# Antibody interface review: cysteine-rich CPCC

The target was the bacterial cysteine-rich CPCC: MIKDRIACPCCGFLTLESYGHFDLCEVCFWEDDLLQRVQPDYGGGANVPCLNEARENFRAFGACEREALECVRPPIPEEKGFA

Starting Fv, numbered sequentially along each chain: VH: DVQLQESGPSLVKPSQTLSLTCSVTGDPSRVRDASWIRKFPGNRLEYMGYVNYNESPSYNPSLKSRISITRDTSKNQYYLDLNSVTTEDTATYYCANHNGKYWGQGTLVTVSA VL: DIVLTQSPATLSVTPGNSVSLSCRASQSANRKVHWYQQKSHESPRLLIKAAKMRMSGIPSRFSGSGSGTDFTLSINSVETEDFGMYFCQQGHQNPLTFGGGTKLEIK

Predicted structure:
């Protein structure tokens, strides 16, 4: 059960266990890097795009970056906040 | 384009400190962190540690008493210091950004009397 | 520490044939296993990030799969430029660790 999950900074779905531990969001393929989360235009860290770019990418084509398009999946009901 | 390049001595005597510099050029705004990795004779890779812009460095515990990774943001440079080296520290040393997209060419450091 | 065990150590293949390289973790690495290629006298090149995300510029004949403890890099129709060393690396738990590598060589 995905109880007590928190929102991915990129896509907003409840896919992460905690912040700052590089958890991978299965829905958008964003890896939660503390610096990229607190500095959304930060050009380093675990992800190639910064968080602001990743958010725009997700809205545009459903993944944090184009290379992840074949890797992502739709959110499940628990990730949308439904029990 | 982003380029990383390691520089420093190719020969270090036992018990001395190995000091290397990683210089970031091209588009340094895309590289705000650095990792140090070394490759031993026999093709074994060891992740030594990393530092990012706002956090304390993270070190491999096997090295933590001897290693220091630091940075100078004004120069876009990252530094590796490894104290009290022995011949077992002979390796090719690489710098890379944290996500592994960019790597330097590597520099061979030999520890020998 | 998460120990990554790669097998086989050496894989001899005729160009045109397909291969699979194994990386097993001593405890779960979730999906945070990455694959690097290193040819003679070159730096490692990141091929696959997070088990299955192929990096930009990497040929489609490379693919990755797995999660947890078992990970696979597949190369369909090996080309002569593919010969060299392949390393897996886990990014799940500090210290970050590499596997021992698989040498892909011409049969």

All structures and binding effects here were predicted by computation, not measured in a laboratory.

## CDR-H1 and the light-chain loops

Trial 1 altered the binder by heavy-chain Arg32Lys and light-chain Arg54Asn. The first arginine had rested on target Tyr42, and the second had grazed Glu67. The predicted grip stayed about as it was, and neither mutation was kept. Lys32 preserved the charge and the Tyr42 contact and added Gly43, while Asn54 remained peripheral.

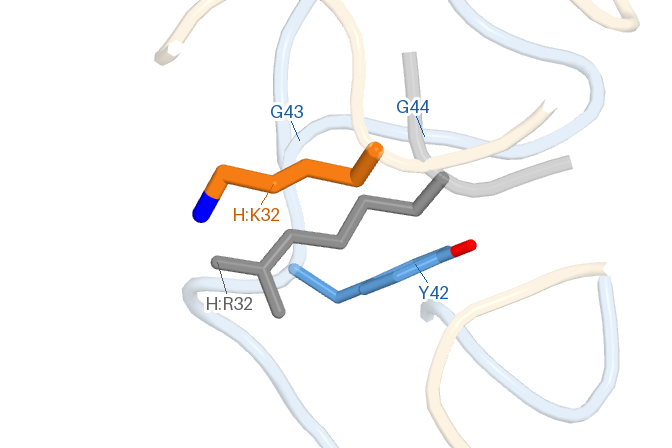
Heavy-chain Arg32Lys beside target Tyr42, Gly43 and Gly44, with old side chains gray, new ones orange and target residues blue in all close-ups. Dashes in these pictures mark polar contacts in a single prediction; a bond that most other predictions lack is treated as absent in the text.

Trial 2 combined light-chain Lys32Arg and Lys52Leu. Lys32 had hydrogen-bonded to the target backbone at His21 and Phe22, and Lys52 had lain on Phe29 and Cys71, bonding to the latter's backbone. The substitutions enhanced predicted affinity and were carried forward. Arg32 packed on Phe22 and formed a salt bridge with Glu31, while Leu52 kept the packing without the hydrogen bond. The ion pair, the nonpolar fit or both may have helped.

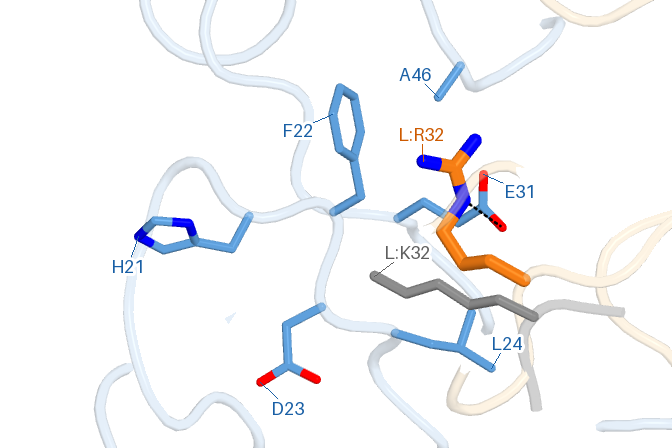
Light-chain Lys32Arg near target His21, Phe22 and Glu31.

Trial 3 made light-chain Leu52Pro and Arg54Lys, replacing the leucine on target Phe29 and Cys71 and an arginine at the fringe of Glu67 and Glu70. Set against the best design so far, the variant's predicted binding was far inferior. Pro52 touched the same residues, but light-chain Ala50 lost Phe29. Since position 54 had tolerated asparagine, proline distorting CDR-L2 seemed the likelier cause.

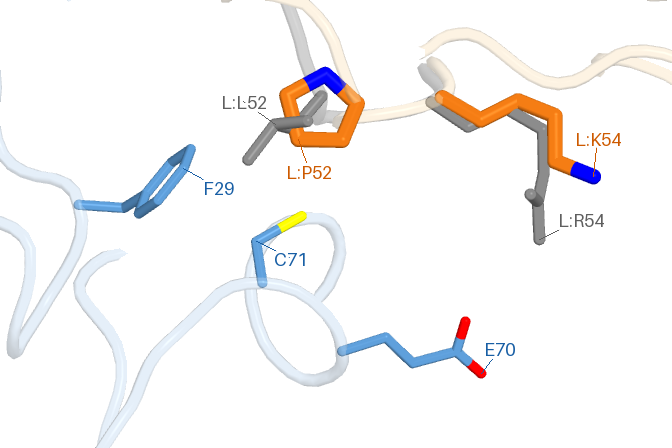
Light-chain Leu52Pro and Arg54Lys with target Phe29, Glu70 and Cys71.

## CDR-H3 and the light-chain contacts

Trial 4 paired heavy-chain Asn99Ser with light-chain Met53Asn. Asn99 had bonded to the backbone of target Gly45 and touched Ala46, while Met53 had spanned Phe29, Glu65, Glu67, Ala68 and Cys71. With these changes, binding was expected to be much poorer. No reliable pose emerged. Both replacements were shorter, so either could have left an important contact out of reach.

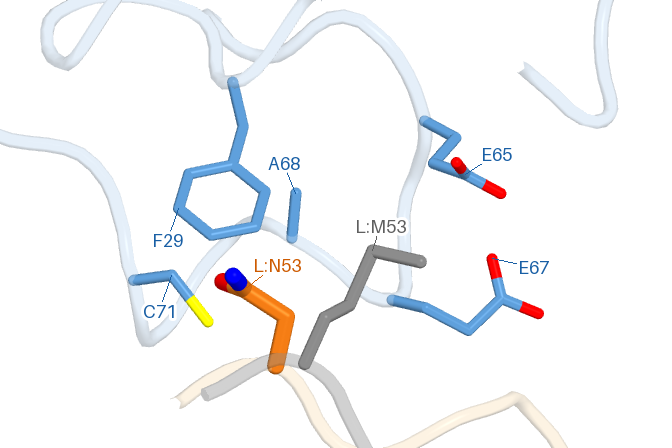
Light-chain Met53Asn, overlaid on the earlier pose, among target Phe29, Glu65, Glu67, Ala68 and Cys71.

Trial 5 introduced light-chain Arg32Glu and Leu52Asn, where arginine had engaged target Phe22 and Glu31 and leucine had covered Phe29 and Cys71. The variant and the best design so far were predicted to bind about equally, and the mutations were dropped. Glu32 bonded to the Leu24 backbone despite sitting near acidic Asp23, and Asn52 retained only Cys71. Heavy-chain Arg32 gained a hydrogen bond to target Gln39 and a salt bridge with Asp41, perhaps offsetting the losses.

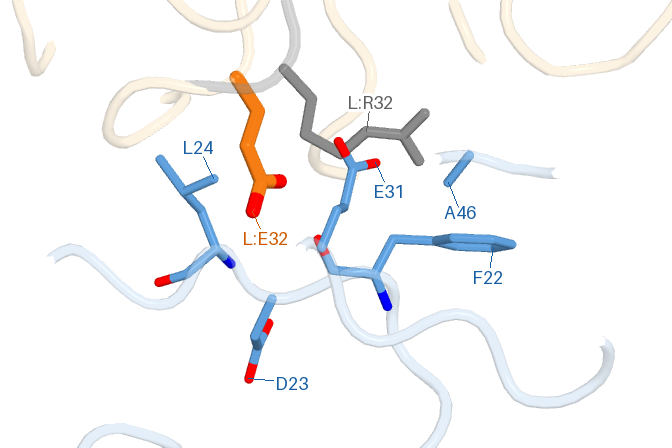
Light-chain Arg32Glu near target Phe22, Asp23, Leu24 and Glu31.

## The heavy chain around target Leu35 and Tyr42

Trial 6 made heavy-chain Asp33Gln and Tyr53Glu. The aspartate had bonded to the backbone of target Gly45, and the tyrosine had leaned on Tyr42. The binder bearing both outperformed the best design so far in the predictions and replaced it. Gln33 hydrogen-bonded to target Asp33 and, through a backbone bond, to Tyr42. Glu53 bonded to Gln39, and both new residues packed on Leu35. A neutral amide plausibly suited the acidic neighborhood better than aspartate, although neither mutation was tested alone.

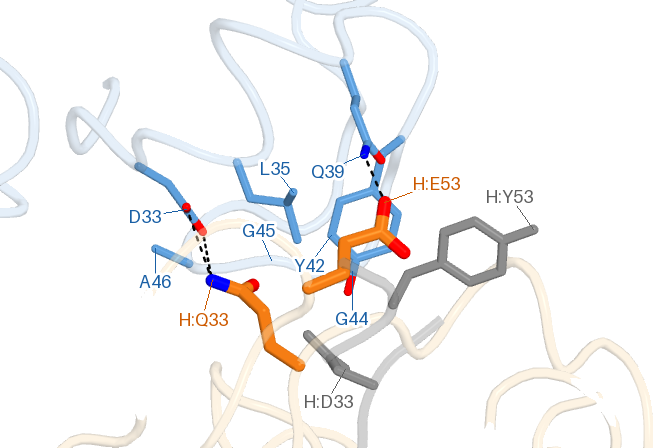
Heavy-chain Asp33Gln and Tyr53Glu with target Asp33, Leu35, Gln39 and Tyr42.

Trial 7 altered the binder by heavy-chain Asn52Met and Asn54Asp. Asn52 had brushed target Leu35, and Asn54 had packed against it. The modelled grip loosened. Neither replacement held a steady contact, and heavy-chain Glu55 lost its packing on target Leu34, suggesting that this stretch of CDR-H2 fitted less closely.

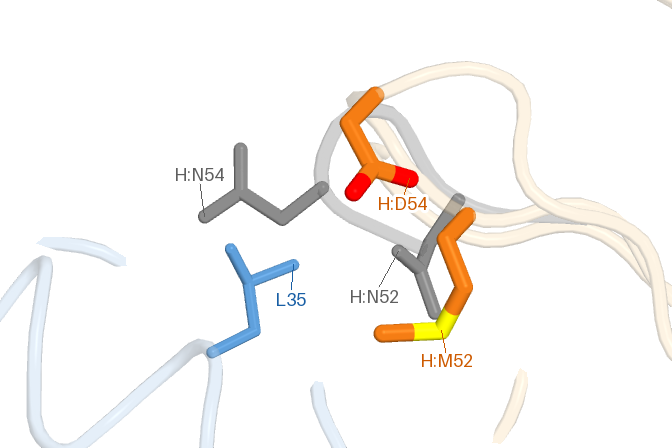
Heavy-chain Asn52Met and Asn54Asp near target Leu35, with the old binder overlaid on the new pose.

Trial 8 combined heavy-chain Gln33Arg with light-chain Arg32Gln. The glutamine had engaged target Asp33, Leu35 and Tyr42, and the arginine had held Phe22 and Glu31. The substitutions sharply reduced predicted affinity. The complex could not be placed with confidence. Light-chain position 32 had tolerated glutamate in trial 5, so crowding by the larger heavy-chain Arg33 was a plausible but unproven explanation.

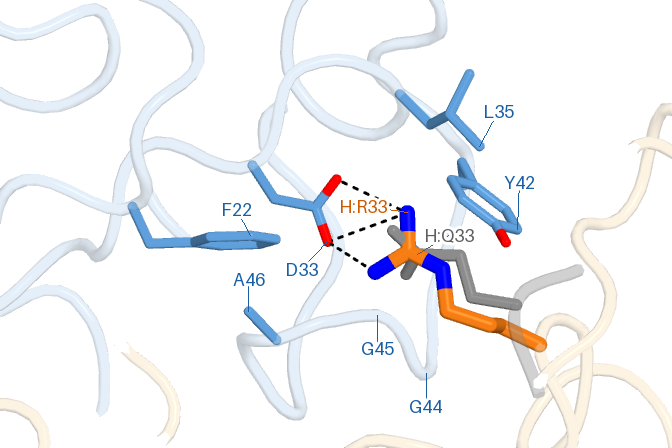
Heavy-chain Gln33Arg among target Asp33, Leu35, Tyr42 and Gly45.

Trial 9 made heavy-chain Val31Pro and Arg32Asn. Val31 had only skimmed target Tyr42, whereas Arg32 had packed on it and hydrogen-bonded to both it and Gln39. Compared with the best design so far, the variant's computed binding was inferior. Both new residues merely grazed the Tyr42 region. Asparagine probably lacked the reach that arginine and lysine shared, and proline may also have reshaped the loop.

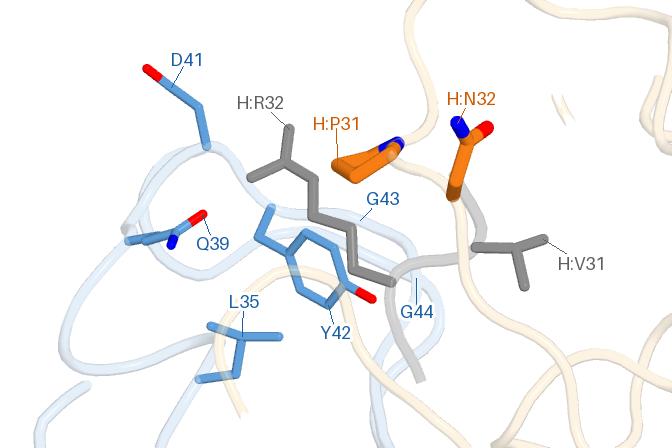
Heavy-chain Val31Pro and Arg32Asn beside target Gln39, Tyr42, Gly43 and Gly44.

## The patch around target Phe29 and the heavy-chain rim

Trial 10 paired heavy-chain Glu53Tyr with light-chain Met53Ile. The glutamate had contacted target Leu35 and Gln39, and the methionine had stretched from Phe29 across Glu65, Glu67, Ala68 and Cys71. With both changes, binding was likely to be far poorer. The prediction gave no dependable pose. Earlier designs had docked with heavy-chain Tyr53, so suspicion fell more on isoleucine, whose branched shape may not reproduce methionine's flexible reach.

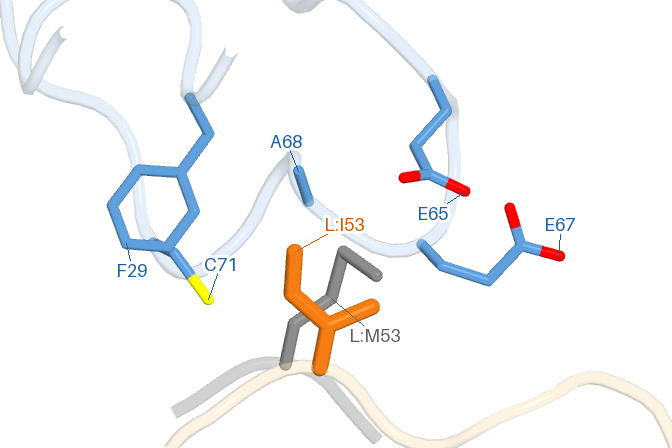
Light-chain Met53Ile among target Phe29, Glu65, Glu67, Ala68 and Cys71.

Trial 11 introduced heavy-chain Arg30Lys and light-chain Arg31Leu. Arg30 had lightly touched target Tyr42 to Gly44 and Val48, while Arg31 had packed on Leu24 and formed a salt bridge with Glu26. Against the best design so far, this variant was predicted to bind tighter, and both mutations were kept. Lys30 stayed marginal, but Leu31 packed on Leu24, Glu26 and Phe29. Covering this largely nonpolar patch may have been worth more than the salt bridge.

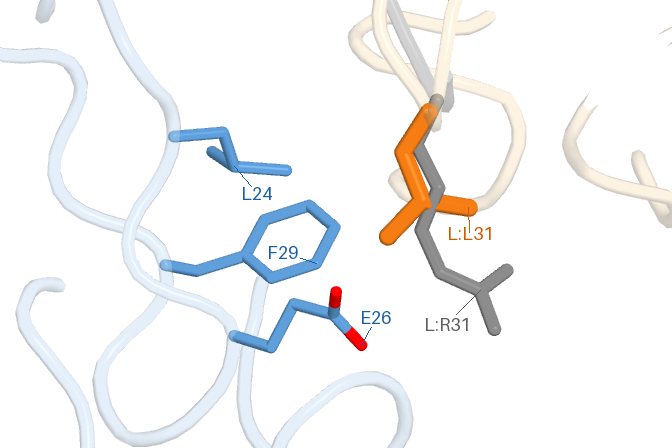
Light-chain Arg31Leu with target Leu24, Glu26 and Phe29.

## CDR-H2 and its neighboring loops

Trial 12 made heavy-chain Ser29Lys and Glu53Phe. The serine had made slight contact with target Tyr42, and the glutamate had packed on Leu35 and bonded to Gln39. The binder bearing these mutations was predicted to underperform the best design so far by a wide margin. Lys29 remained peripheral, and Phe53 kept Leu35 but had no polar group to offer Gln39.

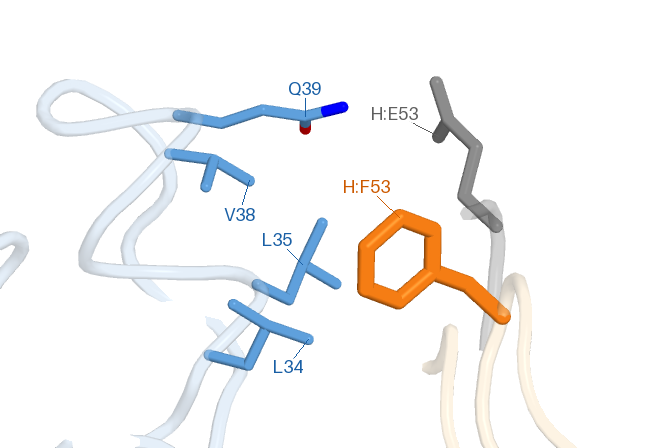
Heavy-chain Glu53Phe near target Leu34, Leu35, Val38 and Gln39.

Trial 13 altered the binder by heavy-chain Glu53Phe again, now with Lys101Ala in CDR-H3, where the lysine had just reached target Val48. The predicted grip was loosened. Phe53 packed on Leu34 and Leu35, Ala101 made no lasting contact, and heavy-chain His98 lost target Ala46. Both phenylalanine variants gave up Glu53's bond to Gln39, suggesting that nonpolar packing could not replace it. The contacts did not explain why trial 12 fell further.

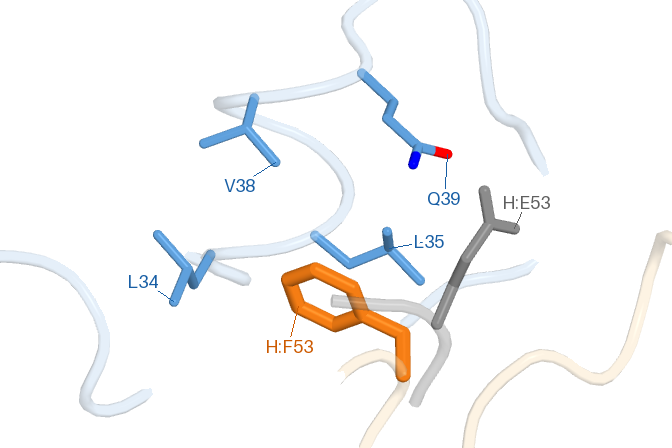
Heavy-chain Glu53Phe in this second pairing, beside target Leu34, Leu35, Val38 and Gln39.

Trial 14 combined heavy-chain Tyr50Arg with light-chain Leu52Thr. The tyrosine had sat at the edge of target Phe22, and the leucine on Phe29 and Cys71. The substitutions greatly reduced modelled affinity. No trustworthy pose was found, leaving the cause open. Light-chain position 52 had accommodated polar residues before, so threonine's branching or the new heavy-chain charge seemed likelier than simple loss of hydrophobicity.

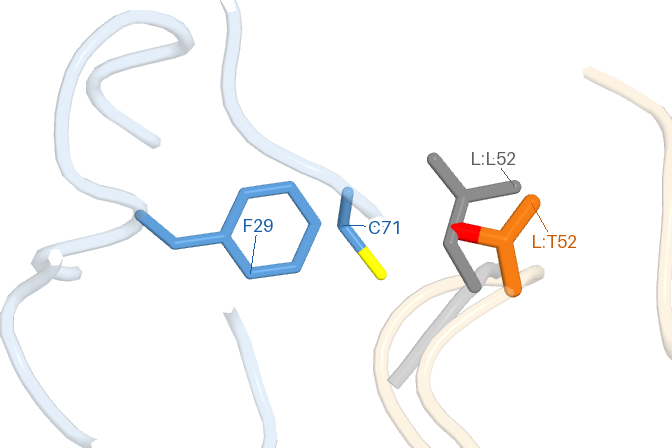
Light-chain Leu52Thr beside target Phe29 and Cys71.

Trial 15 made heavy-chain Ser29Thr and Glu55Ile. Ser29 had grazed target Tyr42, and Glu55 by then had no stable contact. Next to the best design so far, the variant's predicted binding was inferior. Thr29 brushed Gly43 and Gly44, and Ile55 gained packing on Leu34. However, heavy-chain Gln33 and Glu53 both lost target Leu35, and heavy-chain Arg32 lost its bond to Gln39. The new contact apparently came at the expense of more useful ones.

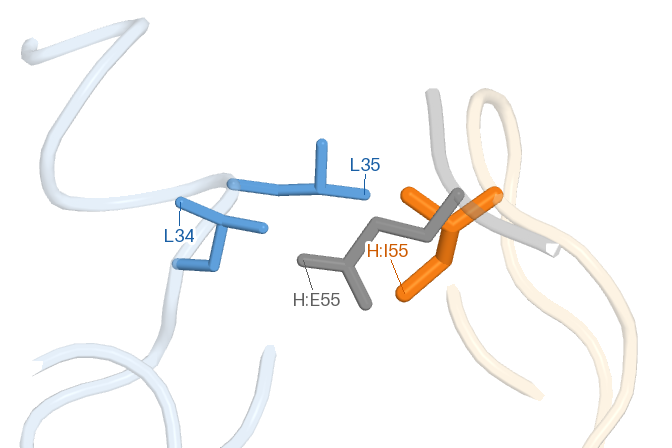
Heavy-chain Glu55Ile near target Leu34 and Leu35.

## The interface as a whole

The best design overall came from trial 11. It carried heavy-chain Arg30Lys, Asp33Gln and Tyr53Glu with light-chain Arg31Leu, Lys32Arg and Lys52Leu. It had a confidently modelled interface and was predicted to bind far better than the starting design.

Its sequence was: VH: DVQLQESGPSLVKPSQTLSLTCSVTGDPSKVRQASWIRKFPGNRLEYMGYVNENESPSYNPSLKSRISITRDTSKNQYYLDLNSVTTEDTATYYCANHNGKYWGQGTLVTVSA VL: DIVLTQSPATLSVTPGNSVSLSCRASQSANLRVHWYQQKSHESPRLLIKAALMRMSGIPSRFSGSGSGTDFTLSINSVETEDFGMYFCQQGHQNPLTFGGGTKLEIK

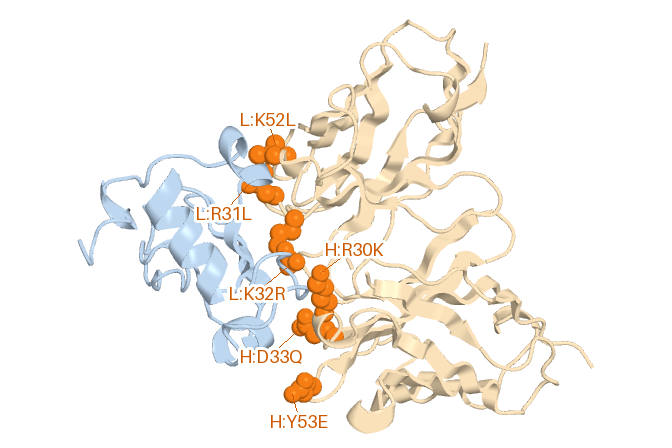
The final complex, with the target pale blue, the binder pale orange and side chains that differ from the start as orange spheres.

On the light chain, the predictions favored nonpolar cover around target Phe29, supplied by Leu31, Ala50, Leu52 and the long, flexible Met53. Light-chain Arg32 and Lys49 paired with target Glu31, although the charge at position 32 appeared negotiable.

On the heavy chain, they favored long polar side chains that could both pack and hydrogen-bond: Arg32 at target Gln39 and Tyr42, Gln33 at target Asp33 and Leu35, and Glu53 at target Leu35 and Gln39. Heavy-chain His98 and Asn99 completed the contact at target Phe22, Gly45 and Ala46.

Because mutations came in pairs, the cautions remained inferences. The predictions argued most consistently against replacing light-chain Met53 or putting an aromatic residue in place of heavy-chain Glu53. They also disfavored variants with proline in CDR-L2 or CDR-H1, shorter residues at heavy-chain 32 or 99, arginine at heavy-chain 33 or 50, or CDR-H2 changes that cost contact with target Leu35.